# Designing a minibinder against bacterial hydroxyacylglutathione hydrolase

Target, bacterial hydroxyacylglutathione hydrolase: MPTRVLQDGDTINLGGREITALHTPGHSPGHLCFWEPQRGYLFTGDLVYKDTLFAYYPSTDPQAYLASLEKIALLPVKEVFPAHHSLDIQTEILIRMRDSFQQLKAKGKLHHGAGTFDYGDWAVWL

Starting binder: MIEIDLEFVVDKDDEDFSDEVDEQVEKIVERIKKKDGKDDVDDEQMKKLANLLRLYMSDKAVMEVQ

Backbone model:
């Protein structure tokens, strides 16, 4: 496979299974999720997982993180597959994370240095 | 749109994936095999998915904004 840069919306055909790359920055400028619309599978990489999300160091972007969560929350996701931690993770976490980041923004807390915010099964370190 | 043949060699010759990446990918593939059902699982398709996920989780595939 030649090296290539995946663009938002690019598809990858795996022989009867098609995966779509979605640009979802926040954890890093180039972060992607992979989306399989046929089965409703979302591969969330470093963006969504249980435990503590890291959004405090310079390469992270809390505002972009929220925009990315808003983008994936619109998808009819049936299963979330994170790069880290438990695969026992429910799709409602996408909505909960989006709502929590929106609340942090409304309170003026969605920026580097705001601290750690704990939501039970997940947290974010800003 | 670009179709990627995952049997091609990636330009980066260092294909050393961490144990953590390999373990997570294996768990994901096992979960998908169960969800898709035994009769709907294609071994070559799963190999390609696993390779994509390994590259992805090791930061070897990067979105460039220009």
């Amino acid at each position: 496979m030649p090296t290539r840069v995946l663009q938002d919306g690019d598809t990858i055909n795996l022989g009867g299974r098609e995966i779509t790359a979605l640009h979802t920055p926040g954890h890093s400028p180039g972060h992607l999720c992979f989306w399989e619309p046929q089965r409703g599978y979302l591969f969330t990489g470093d963006l969504v997982y249980k435990d503590t999300l890291f959004a405090y160091y310079p390469s992270t972007d809390p505002q972009a993180y929220l925009a990315s969560l808003e983008k994936i929350a619109l998808l009819p996701v049936k299963e979330v597959f994170p790069a880290h931690h438990s695969l026992d993770i429910q799709t409602e976490i996408l909505i909960r994370m989006r709502d929590s980041f929106q609340q942090l923004k409304a309170k003026g807390k969605l920026h580097h240095g705001a601290g750690t915010f704990d939501y039970g099964d997940w947290a974010v370190w800003l | 749109m670009i179709e990627i043949d995952l049997e091609f060699v990636v330009d980066k010759d260092d294909e050393d994936f961490s144990d953590e990446v390999d373990e997570q990918v294996e768990k994901i593939v096992e979960r998908i095999k169960k969800k898709d059902g035994k009769d709907d699982v294609d071994d070559e398709q799963m190999k390609k998915l696993a390779n994509l996920l390994r590259l992805y989780m090791s930061d070897k595939a990067v979105m460039e904004v220009q």

All structures and binding outcomes described here are computed predictions, not measurements.

## Helix 3 and the binder's strand

Candidate 1 combines Y56W and M63A. Binder Tyr56, in helix 3, lies against target Phe34 and Phe43 and hydrogen-bonds to the backbone of Leu32, Phe43 and Gly45. Met63, in the binder's strand, touches target Leu6, Gln7, Asp8, His23, Gly30 and Leu32. The pair is predicted to be beneficial and becomes the baseline.

Trp56 keeps the bond to target Leu32, gives up the others and adds contact with Thr44. Ala63 still meets target His23, Gly30 and Leu32. The larger ring may fill its hydrophobic site better, and alanine may fit more easily than methionine, but their effects cannot be separated.

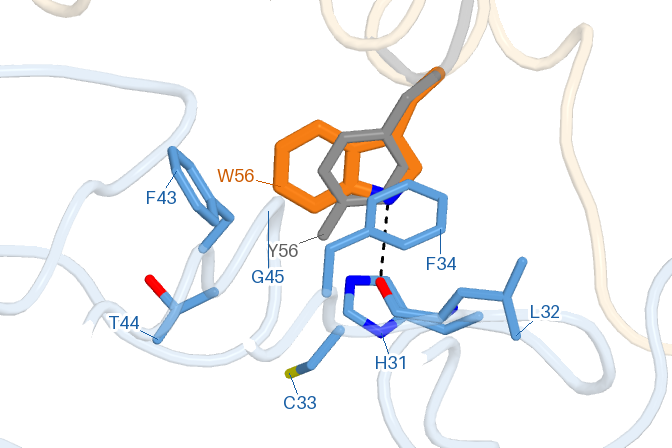
Y56W near target Leu32, Phe34 and Phe43, with the old side chain gray, the new one orange and target residues blue. Throughout, dashed lines are the polar contacts of just the one model drawn; only those that persist from model to model count as bonds in the text.

Candidate 2 carries L52F and A61E. Binder Leu52, in helix 3, rests on target Ile12, Ile19 and Phe34, while the strand's Ala61 only grazes target Arg4 and Leu32. It is inferior by the score. Phe52 keeps the same partners and Glu61 reaches target Thr3, but binder Lys60 loses its backbone hydrogen bond to target Arg4. Either the bulk or the new charge may disturb the fit.

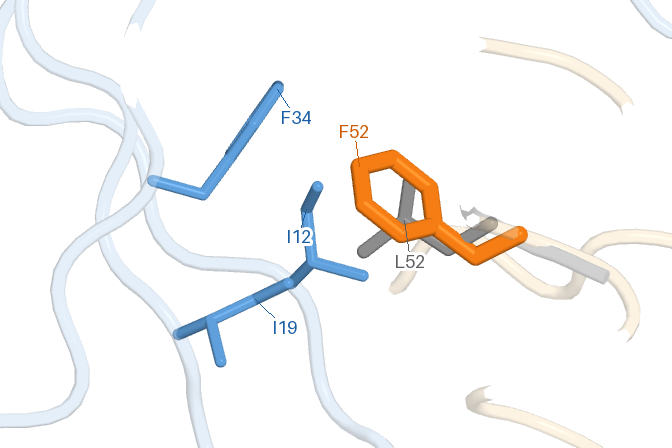
L52F beside target Ile12, Ile19 and Phe34.

Candidate 3 pairs F8Y with L52G. Binder Phe8, in helix 1, touches target Arg4, and Leu52 covers the hydrophobic patch just described. The mutations are predicted to be deleterious. Neither new residue holds a stable contact with the target. Glycine probably leaves the patch uncovered and may loosen the helix, though Tyr8 could share the blame.

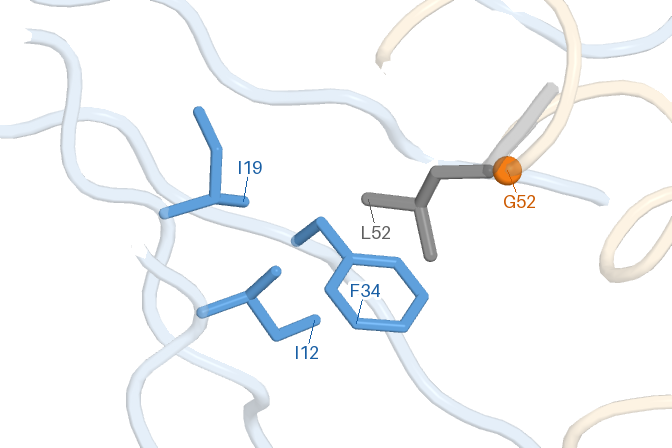
L52G with target Ile12, Ile19 and Phe34.

Candidate 4 introduces V62S and A63L. Binder Val62 forms backbone hydrogen bonds with target Arg4 and Leu6, as Ala63 does with target Gly30. By the score, the result is inferior. The binder shifts: Ser62 disengages, Leu63 touches only target Leu6, and neighboring backbone bonds disappear. Valine favors an extended strand more than serine does, which may explain how a side-chain change could cost backbone bonds.

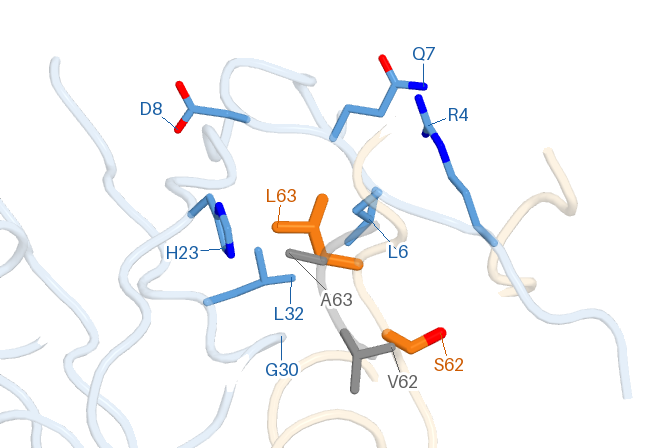
V62S and A63L among target Arg4, Leu6, His23 and Gly30.

Candidate 5 makes M57I and A63Y. Binder Met57 contacts target Ala83, and Ala63 sits against target His23, Gly30 and Leu32. This combination is predicted to be deleterious. Ile57 retains its partner, but Tyr63 has no lasting contact, and the backbone bonds to target Arg4 are lost. The tyrosine ring is probably too large for the site.

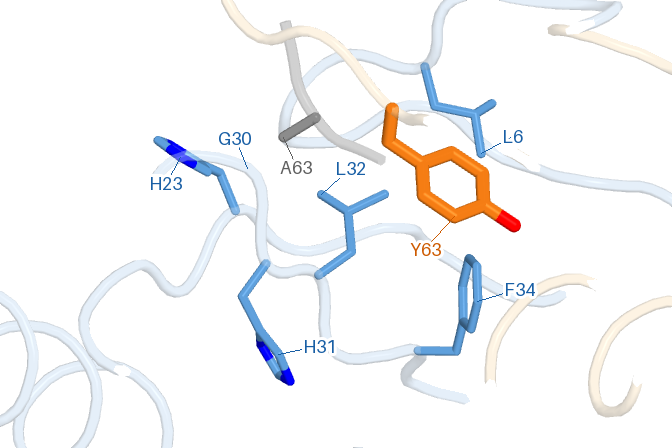
A63Y near target His23, Gly30 and Leu32.

Candidate 6 joins V62A to E64F. Binder Val62 pairs with the backbone of target Arg4 and Leu6, while Glu64 touches target Val5 and hydrogen-bonds to Leu6 and Gln7. The candidate is inferior by the score. Both new residues let go and the binder moves, with its Ile2 now pairing with target Leu6. Both replacements of Val62 thus accompany a shift, suggesting that this stretch holds the binder in register.

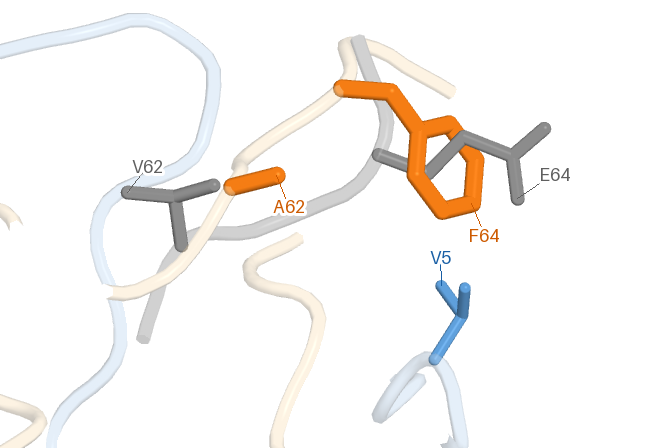
V62A and E64F near target Val5, with the old binder superimposed on the new pose.

## Helix 2 and the strand

Candidate 7 applies D36E and A61I to the baseline, which is still candidate 1. Binder Asp36, in helix 2, forms salt bridges with target Arg17 and Arg39 and a hydrogen bond with Tyr41. Binder Ala61 hardly reaches the target. The candidate is superior by the score, and both mutations are carried forward.

Glu36 preserves the polar contacts and also leans on target Tyr41, while Ile61 meets target Leu6. Glutamate's extra length may ease its reach to the arginines, and isoleucine offers a hydrophobic, strand-favoring side chain. Either could account for the gain.

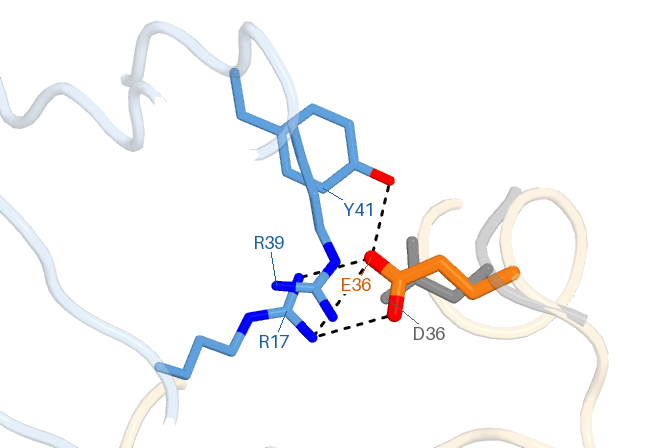
D36E with target Arg17, Arg39 and Tyr41.

Candidate 8 contains Q24G and A63R. Binder Gln24, in helix 2, hydrogen-bonds to the backbone of target Pro82 and His85 and touches Ala83 and His84. Binder Ala63 occupies its site by target His23. The pair is predicted to be strongly deleterious.

Gly24 loses all the glutamine's contacts. Arg63 keeps those of alanine, but binder Glu64 loses its backbone bond to target Leu6. Removal of a polar anchor, glycine's flexibility in a helix and crowding at position 63 may all contribute.

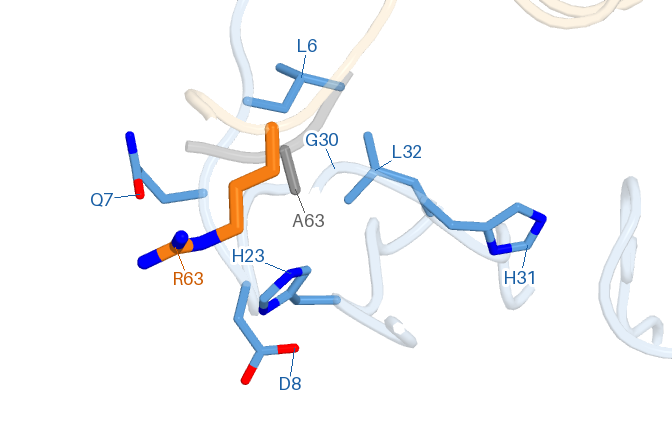
A63R among target Leu6, His23, Gly30 and Leu32.

## The N-terminal loop, helix 3 and the strand

Candidate 9 brings M1A and E3Q to the binder's N-terminal loop, where Met1 touches target Thr11 and Glu3 touches target Asn13. The change is predicted to be neutral, so candidate 7 remains the baseline. Ala1 makes only glancing contact, and Gln3 keeps the same partner. Neither the methionine side chain nor the charge appears essential.

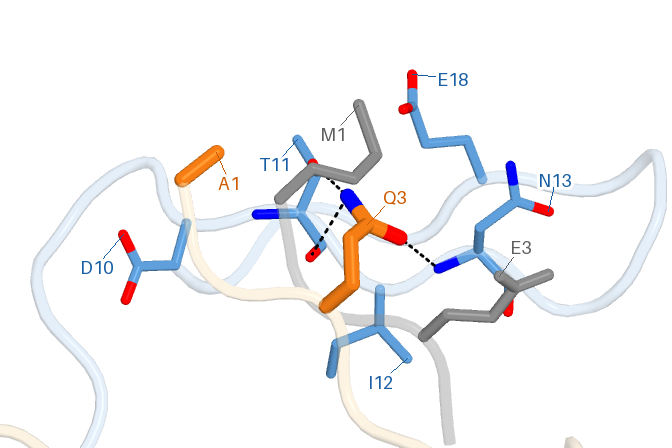
M1A and E3Q beside target Asp10, Thr11 and Asn13.

Candidate 10 places L49F and L53F in helix 3. Both leucines contact target Phe43, and Leu49 also meets target Leu14. It is level with the baseline by the score. Phe49 additionally reaches target Arg17 and Ile19, and Phe53 keeps its partner, but binder Leu52 loses target Phe34. Gains in one place may be offset nearby.

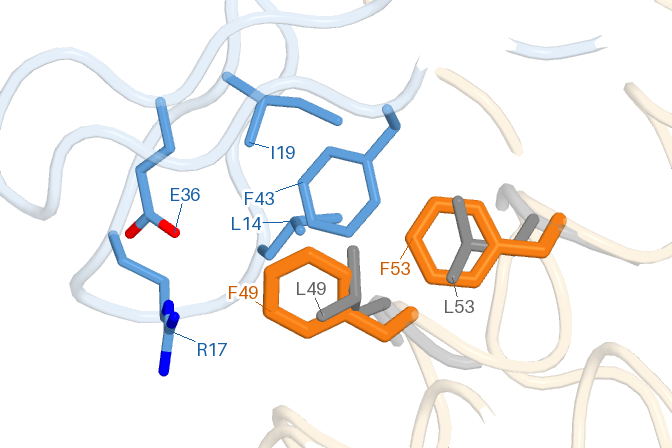
L49F and L53F near target Leu14, Arg17, Ile19 and Phe43.

Candidate 11 has L49M and I61L. Binder Leu49 lies against target Leu14 and Phe43, and binder Ile61 against target Leu6. The predicted effect is neutral. Met49 holds the same contacts, whereas Leu61 meets target Arg4 and Phe34 instead. Hydrophobic residues of similar size seem interchangeable here.

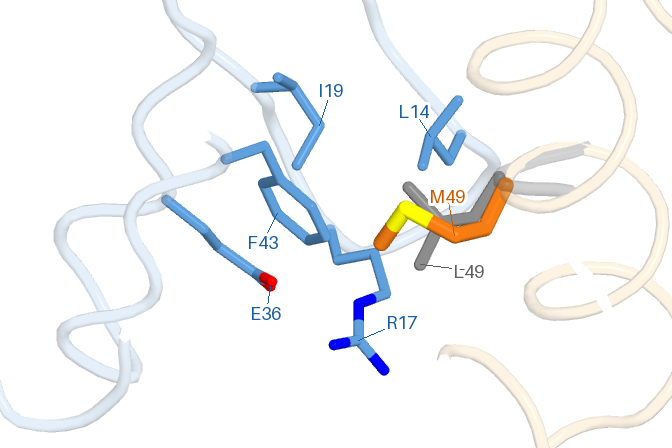
L49M with target Leu14, Ile19 and Phe43.

Candidate 12 couples E3D with A63L. Binder Glu3 contacts target Asn13, and Ala63 nestles against target His23, Gly30 and Leu32. It is predicted to be deleterious. Asp3 nearly loses its partner, while Leu63 extends to target Gln7 and Asp8 and keeps its backbone bond. The contacts do not clearly explain the loss, although it fits a preference for a small residue at position 63.

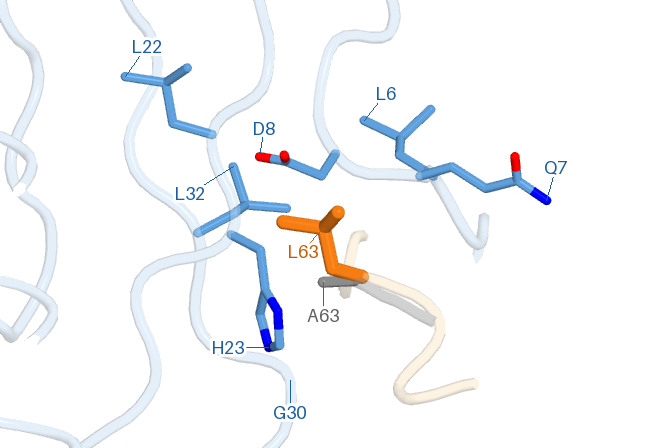
A63L among target Gln7, Asp8, His23 and Leu32.

## The loops and the helical faces

Candidate 13 makes K12H and K60D. Binder Lys12 has no persistent target contact, while Lys60 touches the target's Met1 and pairs with the backbone of its Arg4. The score puts it on a par with the baseline. Asp60 keeps the backbone bond, and contact with target Met1 passes to His12. Position 60 may contribute mainly through its backbone, which would explain why charge reversal is tolerated.

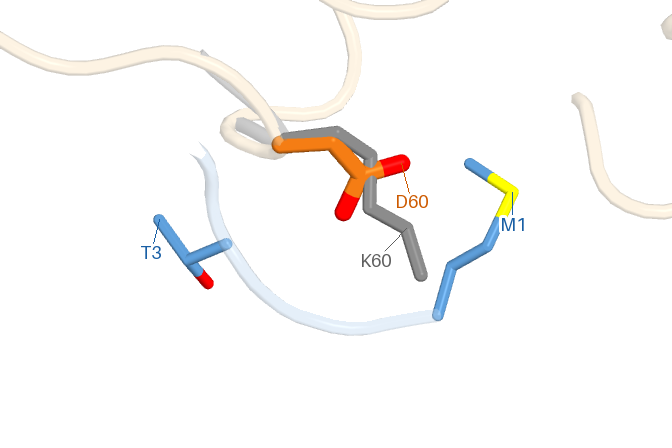
K60D near target Met1 and Thr3.

Candidate 14 introduces I4Y and R31W. Binder Ile4 touches target Ile12. Binder Arg31 forms a salt bridge with target Glu79, lies on Phe81 and hydrogen-bonds to the Leu87 backbone. These mutations are predicted to be neutral. Tyr4 moves to target Leu6, while Trp31 hydrogen-bonds to target Glu79 and covers Phe81 and Leu87. Added nonpolar contact may compensate for the lost salt bridge.

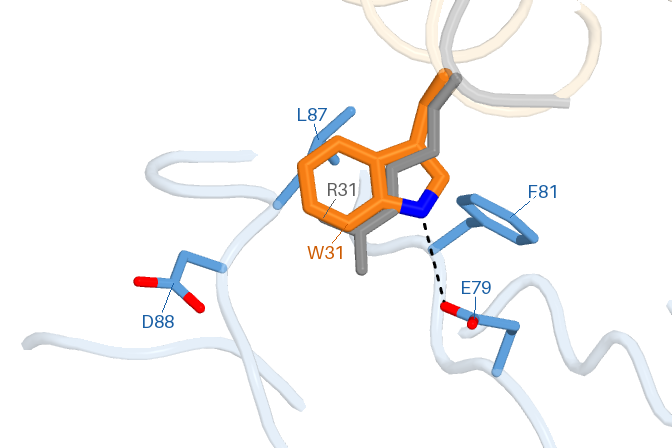
R31W with target Glu79, Phe81 and Leu87.

Candidate 15 carries I2W and L49I. Binder Ile2 pairs with the backbone of target Thr11, and Leu49 touches target Leu14 and Phe43. It is neither superior nor inferior by the score. Trp2 only brushes target Thr11, and Ile49 switches to target Arg17, suggesting that the original contacts are dispensable.

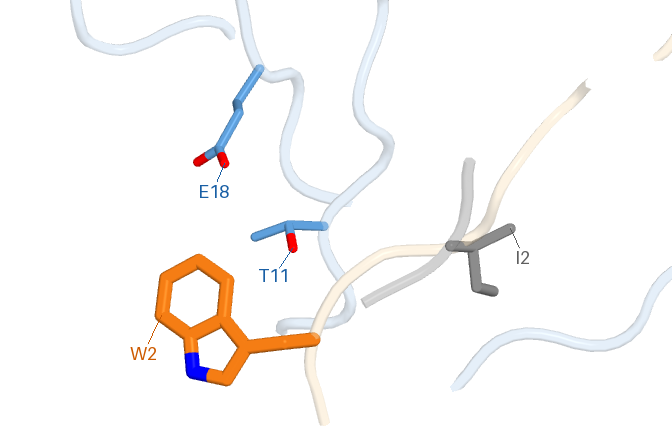
I2W near target Thr11 and Glu18, with the old binder overlaid on the new pose.

Candidate 16 combines I2Y and K35H. Binder Ile2 has its backbone bond to target Thr11, while Lys35 touches target Tyr41 and forms a salt bridge with Glu79. The pair is predicted to be neutral. Tyr2 keeps the backbone bond and adds contact with target Asp10, but His35 merely skims target Tyr41. The salt bridge may be worth little, or the tyrosine may make up for it.

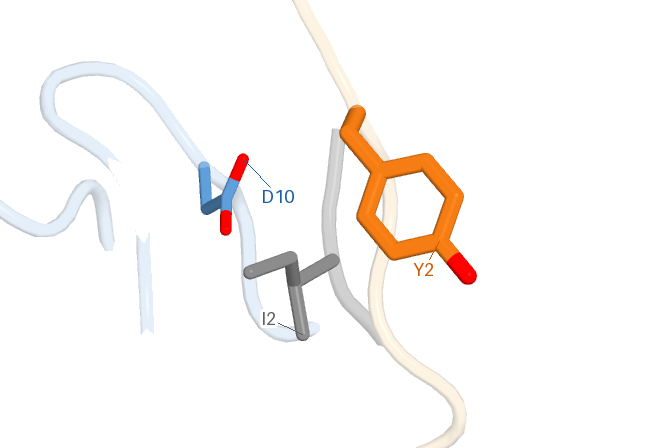
I2Y beside target Asp10, with the old binder superimposed on the new pose.

Candidate 17 pairs I28A with L49Q. Binder Ile28 rests on target Phe43, Phe81 and Leu87, and binder Leu49 on target Leu14 and Phe43. By the score, it roughly equals the baseline. Ala28 retains only faint contact, and Gln49 keeps target Leu14. New contacts from binder Lys27 to target Leu87, and from binder Gln45 to target Gly16 and Arg17, may offset the lost packing.

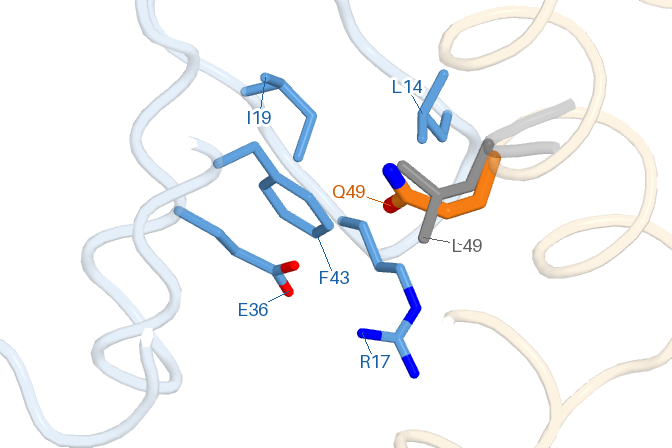
L49Q near target Leu14, Arg17 and Phe43.

## The whole interface

The best design is candidate 7, which carries D36E, Y56W, A61I and M63A. It is far superior to the starting binder by the score, and its interface is predicted with confidence.

Final binder: MIEIDLEFVVDKDDEDFSDEVDEQVEKIVERIKKKEGKDDVDDEQMKKLANLLRLWMSDKIVAEVQ

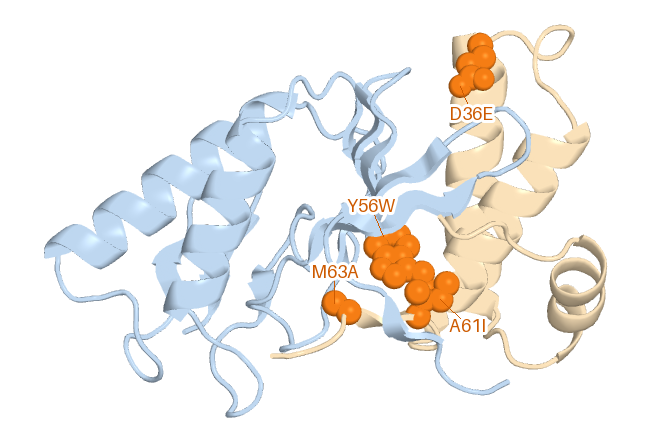
The final complex, with the target pale blue, the binder pale orange and side chains that differ from the start as orange spheres.

Because the mutations come in pairs, preferences at single positions are inferences. In helix 3, the predictions favor tryptophan at 56, against target Phe34 and Phe43, and a medium-sized hydrophobic leucine at 52, against target Ile12 and Ile19. In the strand, they favor isoleucine or leucine at 61, valine at 62 for backbone pairing with target Arg4 and Leu6, and a small alanine at 63, followed by the hydrogen-bonding Glu64. In helix 2, they favor glutamine at 24 to engage the target backbone and glutamate at 36 to face target Arg17 and Arg39.

Binder position 49 accepts varied side chains, and changes at 1, 2, 4, 12, 28, 31, 35, 53 and 60 are tolerated without predicted gain. The predictions argue against glycine at 24 or 52, phenylalanine at 52, glutamate at 61, serine or alanine at 62, and bulky residues at 63.